Designing a nanobody against a DUF3224 family protein

The target is a DUF3224 family protein from Burkholderiales: MLAFGTVKLKGMDEKFDQNTGLTRSLVNHRYNGDIDAEARFECLTYAPCANTASFVGLEYLSGRIGGRTGGFILQHVGSIKAGRYESTLNVLSGSGTGDLAGIRGHGCTTWDGGAEQSSQVLLEYTFE

The starting nanobody, numbered sequentially rather than by an antibody scheme, is: QVQLQESGGGLVQAGGSLRLSCAASGRTFSRYAMGWFRQAPGKEREFVAAISRFGLYTKYVDSVKGRFTISRDNSKNTVYLEMNSLKPEDTAVYYCGAIEGPSFDEIKAEDVEYWGQGTQVTVSS

Computed backbone of the complex, before any changes:
Amino acid sequence: MLAFGTVKLKGMDEKFDQNTGLTRSLVNHRYNGDIDAEARFECLTYAPCANTASFVGLEYLSGRIGGRTGGFILQHVGSIKAGRYESTLNVLSGSGTGDLAGIRGHGCTTWDGGAEQSSQVLLEYTFE
Amino acid sequence: QVQLQESGGGLVQAGGSLRLSCAASGRTFSRYAMGWFRQAPGKEREFVAAISRFGLYTKYVDSVKGRFTISRDNSKNTVYLEMNSLKPEDTAVYYCGAIEGPSFDEIKAEDVEYWGQGTQVTVSS
């Protein structure tokens, strides 16, 4: 099954840790499209230079995908480069709740540097 | 330590545009979220706009949404405020500020660790 959507950033807390050089962020996301959900993304980011960064994080989604209601967790591994954002997504096995129990999947997010804090998401998913 | 210097203020007619710049000195610019604040005569300094450390999230006061755009260039240690469709009510001294660890829903002047000197923006009818 294939889901397309958009992701908009709706809130953020961030804190730089000078001891590690990592930034910890808590980000609220809103998904629209084939994924219709509220989400909370917790990530760690490392920036080796001014316009390049790598991040990892876990995102809890609560809402609907393909007409099924529930929650699940997406793992993100991604980068920010020259104002472009991309991540690889994996559904964490066992994280599905409600009608999303048994969800598995993988996908990506991308943003080409538009003025809106809105990215495109593609998720390929199944149920075990 | 961060030192901040605003520029780009001036006199403009209502409906006009200005672009403010804020140059930061030192290597610590990329450690901070950045904000713009303004202070009109006889009023307290108020929040205008903020941008997250990597530019992925922005927040605006409602009165400037759709007219002002905050951006940053971490390679130049600079934050910008593009101001369009200016109104006499936008007349103020504009300050940039470096903010550590913000919650973007609750940014206040008290959250600013380092301030710039300010630049005057005057919008005439």
């Amino acid at each position: 099954m294939l889901a397309f959507g958009t992701v908009k950033l709706k809130g953020m807390d961030e804190k730089f840790d000078q001891n590690t050089g990592l930034t910890r962020s808590l980000v609220n996301h809103r998904y629209n499209g084939d994924i219709d959900a509220e989400a909370r993304f917790e990530c760690l980011t490392y920036a080796p230079c001014a316009n390049t960064a790598s991040f990892v994080g876990l995102e809890y989604l609560s809402g609907r995908i393909g007409g099924r209601t529930g929650g699940f967790i997406l793992q993100h591994v991604g980068s920010i480069k020259a104002g472009r954002y991309e991540s690889t997504l994996n559904v964490l096995s066992g994280s599905g709740t409600g009608d999303l129990a048994g969800i598995r999947g993988h996908g990506c997010t991308t943003w080409d540097g538009g003025a809106e804090q809105s990215s495109q998401v593609l998720l390929e998913y199944t149920f075990e | 330590q961060v030192q901040l210097q605003e520029s780009g203020g001036g006199l403009v007619q209502a409906g006009g545009s200005l672009r403010l710049s804020c140059a930061a000195s030192g290597r610590t610019f990329s450690r901070y979220a950045m904000g713009w604040f303004r202070q009109a005569p006889g009023k307290e300094r108020e929040f205008v706009a903020a941008i997250s450390r990597f530019g992925l999230y922005t927040k605006y006061v409602d009165s400037v949404k759709g007219r002002f755009t905050i951006s940053r260039d971490n390679s130049k240690n600079t934050v910008y405020l593009e101001m369009n469709s200016l109104k006499p009510e936008d007349t103020a001294v504009y300050y940039c500020g470096a903010i550590e660890g913000p919650s973007f829903d609750e940014i206040k002047a008290e959250d600013v660790e380092y301030w710039g000197q300010g630049t005057q923006v005057t919008v005439s009818s």

All structures and binding effects here are computed predictions, not laboratory measurements.

Problem: The binder's Thr58 (CDR2) hydrogen-bonds to target Gln117. In its CDR3, Gly101 grazes target Glu14 and Lys15, and Pro102 pairs backbones with Glu14. Claim: the T58Y, G101A, P102D variant is predicted to bind better than its parent, the best design so far. Agree or disagree?

Solution: Disagree; it is about equal, so the parent stays. Tyr58 adds a hydrogen bond to target Ala115 and Asp102 preserves the backbone pairing, but contacts lost elsewhere may offset any gain.

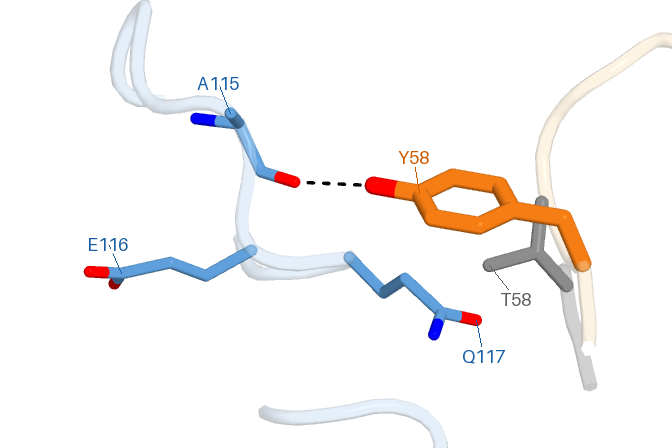
T58Y beside target Ala115, Glu116 and Gln117, with the old side chain gray, the new one orange and target residues blue. These views use one predicted model apiece and draw its polar contacts as dashes; the text follows the consensus of the predictions, so the two can differ.

Problem: Could P102Y alone, at the proline paired with target Glu14, give the binder a tighter predicted hold?

Solution: No, a looser one, and the parent stays. The variant has no reliable modelled placement, so contacts cannot explain this. Perhaps the ring is too bulky here.

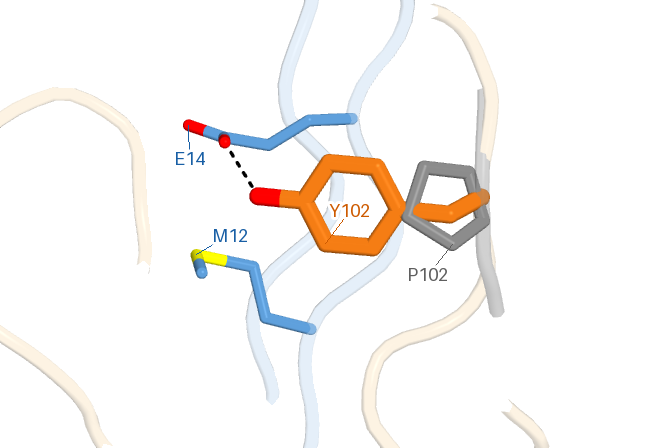
P102Y with target Met12 and Glu14.

Problem: Tell me whether P102I, at that same proline beside target Glu14, affects predicted binding.

Solution: It seems to: binding improves, and this variant becomes the parent. Ile102 keeps the pairing, gains another backbone hydrogen bond to Glu14 and rests against target Met12 and Glu14. Unlike proline, isoleucine has a backbone NH to donate, and its branched, greasy side chain probably suits this strand's edge.

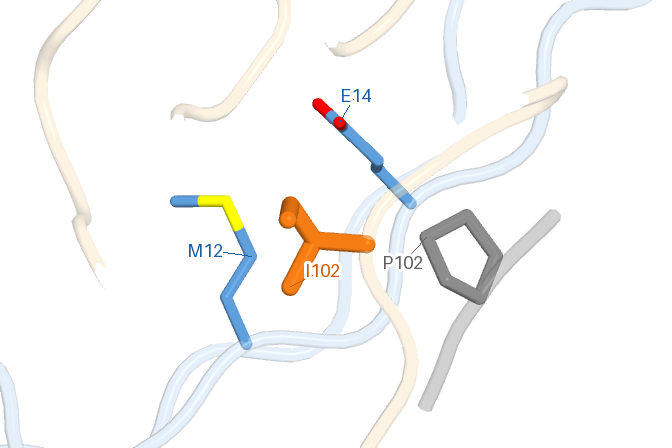
P102I with target Met12 and Glu14.

Problem: In the binder, Ser52 (CDR2) brushes target Met12 and Glu14, Tyr57 covers the strand from Leu9 to Met12, and Phe104 (CDR3) touches Gly11 to Asp13, Leu26 and Asn28. Tell me if S52Q, Y57F and F104L compromise predicted binding.

Solution: Yes, severely, so the parent stays. Gln52 hydrogen-bonds to target Glu14, but the neighboring binder Arg53 loses Glu14 and Phe16, and Leu104 reaches neither Leu26 nor Asn28. Crowding at 52 or reduced coverage at 104 could be responsible.

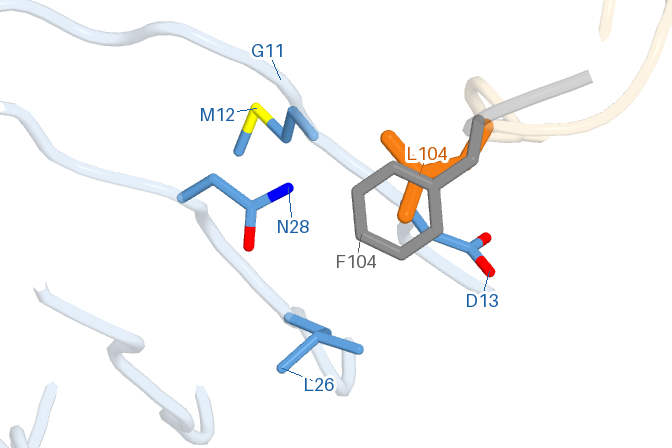
F104L with target Gly11, Met12, Asp13, Leu26 and Asn28.

Problem: In the binder's CDR2, Phe54 touches target Thr45, Ala47, Ala53 and Ile80, Leu56 meets Ile80, Tyr85 and Trp111, Tyr57 covers Leu9 to Met12, and Thr58 bonds to Gln117. F54L, L56S, Y57S and T58Y: keep or toss, by predicted binding?

Solution: Toss; binding worsens sharply, and no trustworthy complex emerges. Small polar serines at 56 and 57 plausibly leave a hydrophobic patch uncovered, though neither is tested alone.

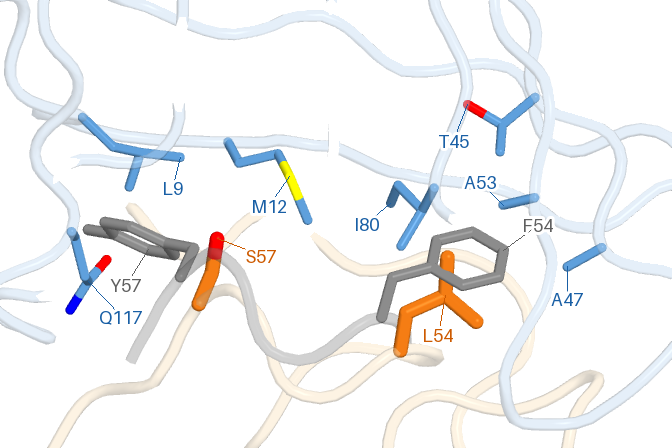
F54L and Y57S with target Leu9, Met12, Thr45, Ala47, Ala53, Ile80 and Gln117.

Problem: The binder's Arg31 (CDR1) leans on target Phe16, Leu56 on Ile80, Tyr85 and Trp111, and Ile102 on Met12 and Glu14. Claim: the R31Y, L56I, I102V variant is a better predicted binder. Agree or disagree?

Solution: Disagree; it is roughly level, and the parent stays. Tyr31 still meets target Phe16, Ile56 trades the aromatics for Leu9 and Met12, and Val102 retains only the backbone pairing. Gains and losses may cancel.

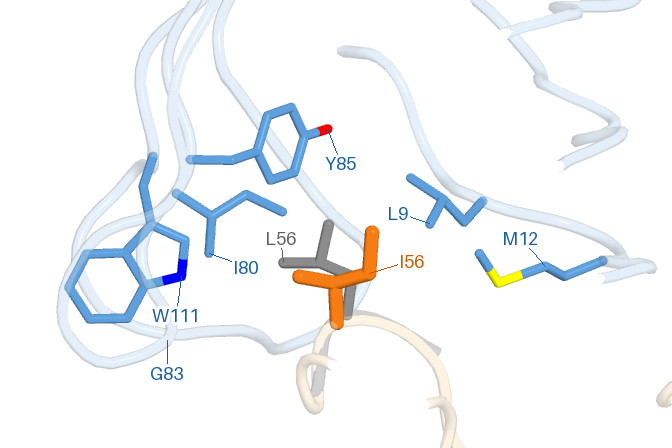
L56I with target Leu9, Met12, Ile80, Gly83, Tyr85 and Trp111.

Problem: The binder's Glu100 (CDR3) has no lasting contact with the target. Could E100Y tighten the predicted hold?

Solution: No, it loosens it, so the parent stays. Tyr100 only skims target Phe16 and Gln18, while binder Ile102 loses Met12. In this parent, the ring may disturb the loop without settling against the target.

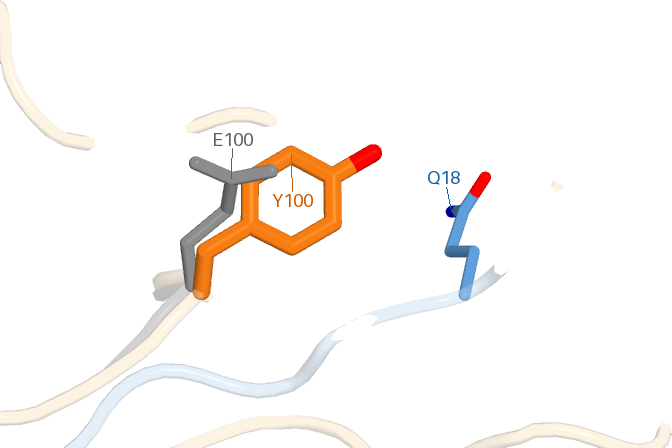
E100Y with target Gln18.

Problem: The binder's Arg53 (CDR2) lies against target Glu14, Phe16 and Thr23, hydrogen-bonding to Glu14 and Thr23. Tell me whether R53W affects predicted binding.

Solution: It seems to: binding weakens, and the parent stays. Trp53 still bonds to target Glu14 and reaches Thr45 and Ala47, but gives up Phe16 and the Thr23 hydrogen bond. A flexible, positive side chain probably fits better beside the acidic Glu14.

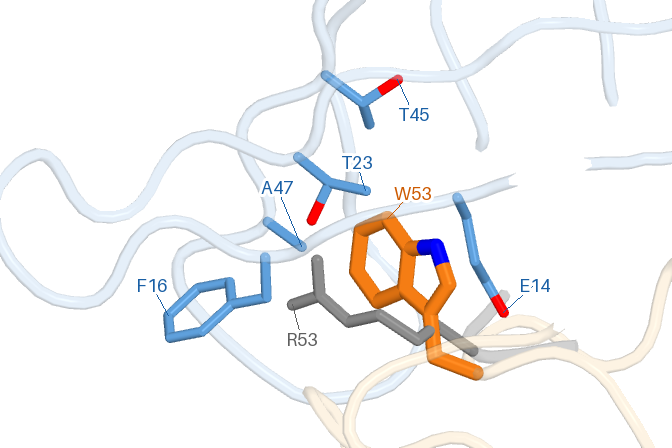
R53W with target Glu14, Phe16, Thr23, Thr45 and Ala47.

Problem: The binder's Ile102 nestles against target Met12 and Glu14. Tell me if I102N compromises predicted binding.

Solution: Yes, it does, and the parent stays. Asn102 keeps the backbone pairing but touches target Lys15 instead. Asparagine also has a backbone NH, which suggests that isoleucine's shape and nonpolar surface matter.

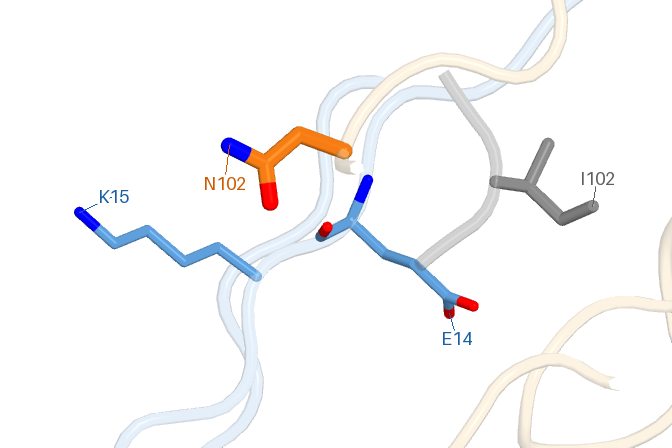
I102N with target Glu14 and Lys15, the old binder laid onto the new pose.

Problem: The binder's Ser30 (CDR1) and Glu100 make no stable contact, and Gly101 just grazes target Glu14. S30Y, E100Y and G101N: keep or toss, by predicted binding?

Solution: Keep; binding improves, making this the parent. Tyr30 lies on the target's loop at Ala47, Cys49 and Ala50. Tyr100 now pairs backbones with target Phe16 and hydrogen-bonds to Gln18, while Asn101 touches Lys15 and bonds to the Phe16 backbone. Since E100Y alone is unfavorable, Asn101 may help seat the ring, or Tyr30 may supply the gain.

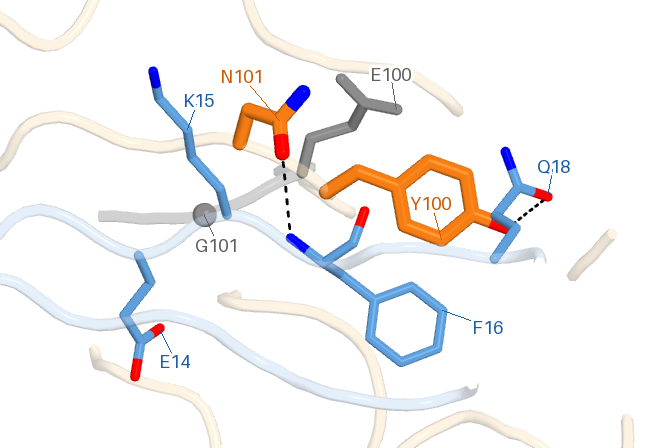
E100Y and G101N with target Glu14, Lys15, Phe16 and Gln18.

Problem: The binder's Tyr30 covers the target's Ala47 loop, Ser52 brushes Met12 and Glu14, Ile102 pairs with Glu14, and Ser103 hydrogen-bonds to Asp13. Claim: the Y30I, S52N, I102Y, S103K variant is predicted to bind better. Agree or disagree?

Solution: Disagree; it binds far worse, and the parent stays. Ile30 loses the loop, Tyr102 bonds to target Glu14 without pairing backbones, and Lys103 merely touches Asp13. Asn52 gains a bond to Glu14 as binder Arg53 loses one. Any of these could contribute.

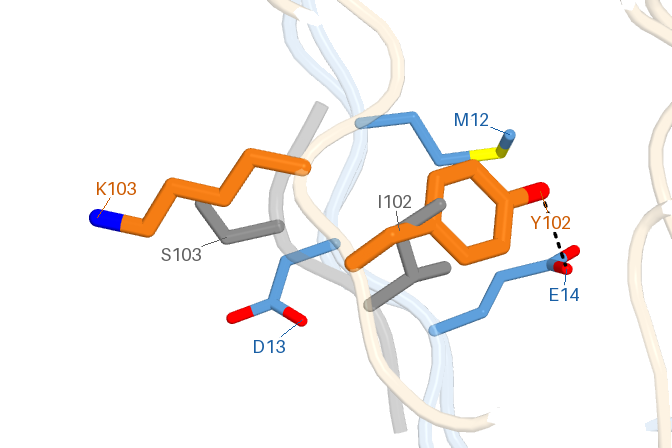
I102Y and S103K with target Met12, Asp13 and Glu14.

Problem: The binder's Tyr30 rests on the target's Ala47 loop, Ser52 skims Met12 and Glu14, Gly55 skims Gly114 and Ala115, and Asn101 holds Lys15 and Phe16. Could Y30F, S52R, G55F and N101G tighten the predicted hold?

Solution: No, it is much looser, so the parent stays. Phe30 still covers the loop, but Phe55 finds no partner and Gly101 loses the bond to target Phe16. Arg52 forms a salt bridge with target Glu14 while binder Arg53 loses its grip there, suggesting competition.

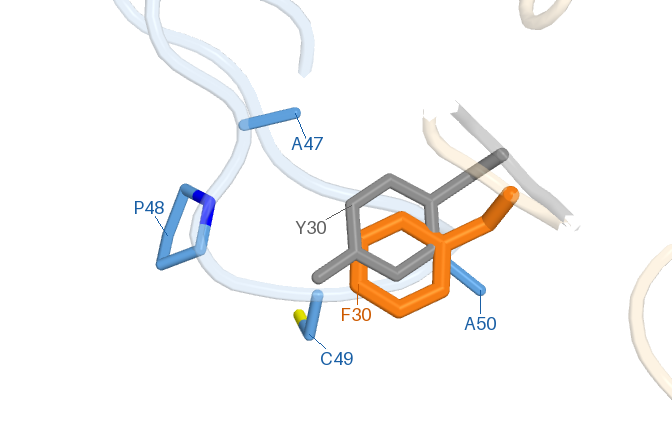
Y30F with target Ala47, Pro48, Cys49 and Ala50.

Problem: The binder's Phe29 (CDR1) has no regular target contact. Its Phe54 touches target Ala47, Ala53 and Ile80, Leu56 touches Tyr85 and Trp111, and Tyr57 covers Leu9 to Met12, bonding to the Lys10 backbone. Tell me whether F29I, F54A, L56F and Y57F affect predicted binding.

Solution: They seem to: binding improves, and this becomes the parent. Ile29 stays off the target and Ala54 hardly reaches it, but Phe56 spans target Ile80, Tyr85 and Trp111. Phe57 covers the same strand without the hydroxyl. Shrinking 54 may make room for a ring at 56, although no mutation is isolated.

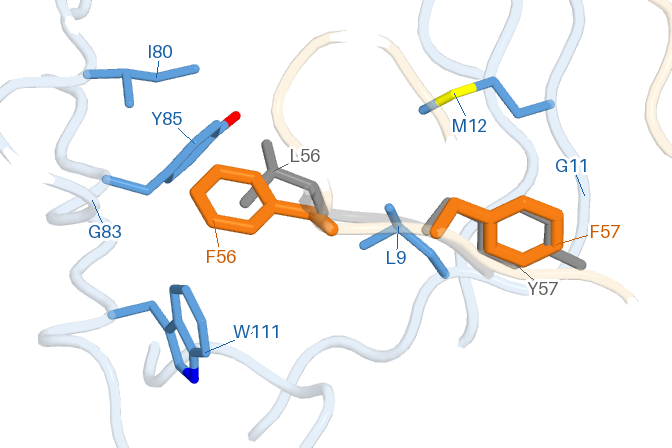
L56F and Y57F with target Leu9, Gly11, Met12, Ile80, Gly83, Tyr85 and Trp111.

Problem: The binder's Tyr30 covers target Ala47 to Ala50 and bonds to the Pro48 backbone, Ala33 (CDR1) grazes Glu14, and Asn101 holds Lys15 and Phe16. Tell me if Y30W, A33S and N101T compromise predicted binding.

Solution: Yes, badly, and the parent stays. Trp30 bonds to target Ala47 but loses Pro48, Ser33 bonds to Glu14, and Thr101 drops the Phe16 hydrogen bond. The losses apparently outweigh the new bonds.

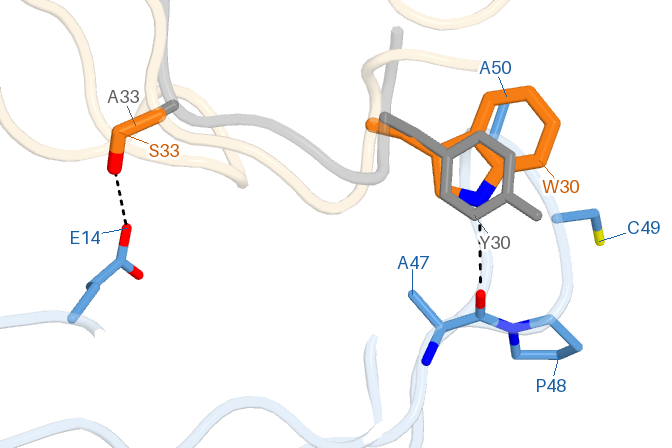
Y30W and A33S with target Glu14 and Ala47 to Ala50.

Problem: The binder's Ser52 brushes target Met12 and Glu14, Arg53 forms a salt bridge with Glu14, Phe57 covers Leu9 to Met12, and Tyr100 grips Phe16 and Gln18. S52V, R53H, F57I and Y100N: keep or toss, by predicted binding?

Solution: Toss; binding worsens greatly, with no dependable placement on the target. Removing a salt bridge and two aromatic rings together probably costs too much.

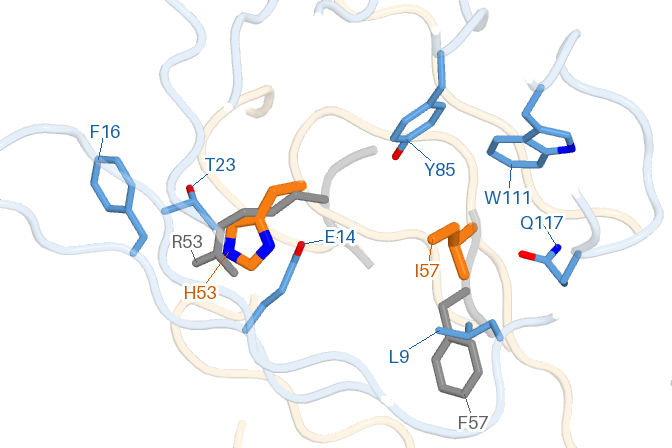
R53H and F57I with target Leu9, Glu14, Phe16, Thr23, Tyr85, Trp111 and Gln117.

The best design carries F29I, S30Y, F54A, L56F, Y57F, E100Y, G101N and P102I. It has a confidently modelled interface and is predicted to bind far better than the start: QVQLQESGGGLVQAGGSLRLSCAASGRTIYRYAMGWFRQAPGKEREFVAAISRAGFFTKYVDSVKGRFTISRDNSKNTVYLEMNSLKPEDTAVYYCGAIYNISFDEIKAEDVEYWGQGTQVTVSS

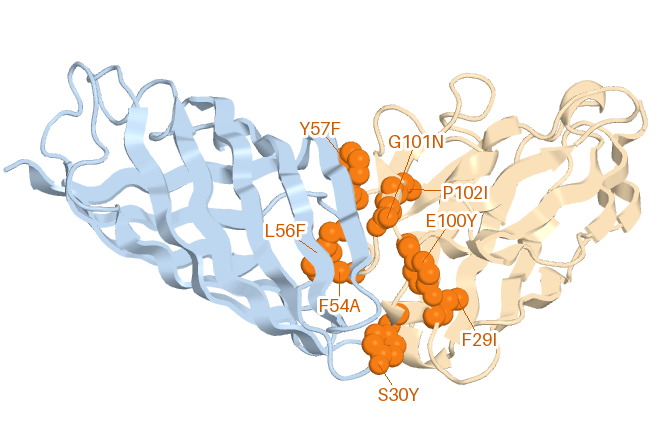
The final complex, with the target pale blue, the binder pale orange and side chains changed from the start as orange spheres.

The predictions favor a binder whose CDR3 pairs backbones with target Met12, Glu14 and Phe16. That stretch prefers isoleucine at binder position 102 and works with tyrosine at 100 alongside asparagine at 101, serine at 103 for target Asp13, and phenylalanine at 104 against Met12.

Elsewhere, they favor binder Arg53 beside target Glu14, Phe16 and Thr23, and aromatic rings on largely nonpolar surfaces: binder Tyr30 on Ala47 to Ala50, Phe56 on Ile80, Tyr85 and Trp111, and Phe57 on Leu9 to Met12. With Phe56 present, position 54 can be small.

In the binder, they argue against tyrosine or asparagine at 102, tryptophan at 53, and E100Y by itself. Enlarging Ser52, replacing Asn101 and putting serines at 56 and 57 also look risky, though these appear only alongside other mutations.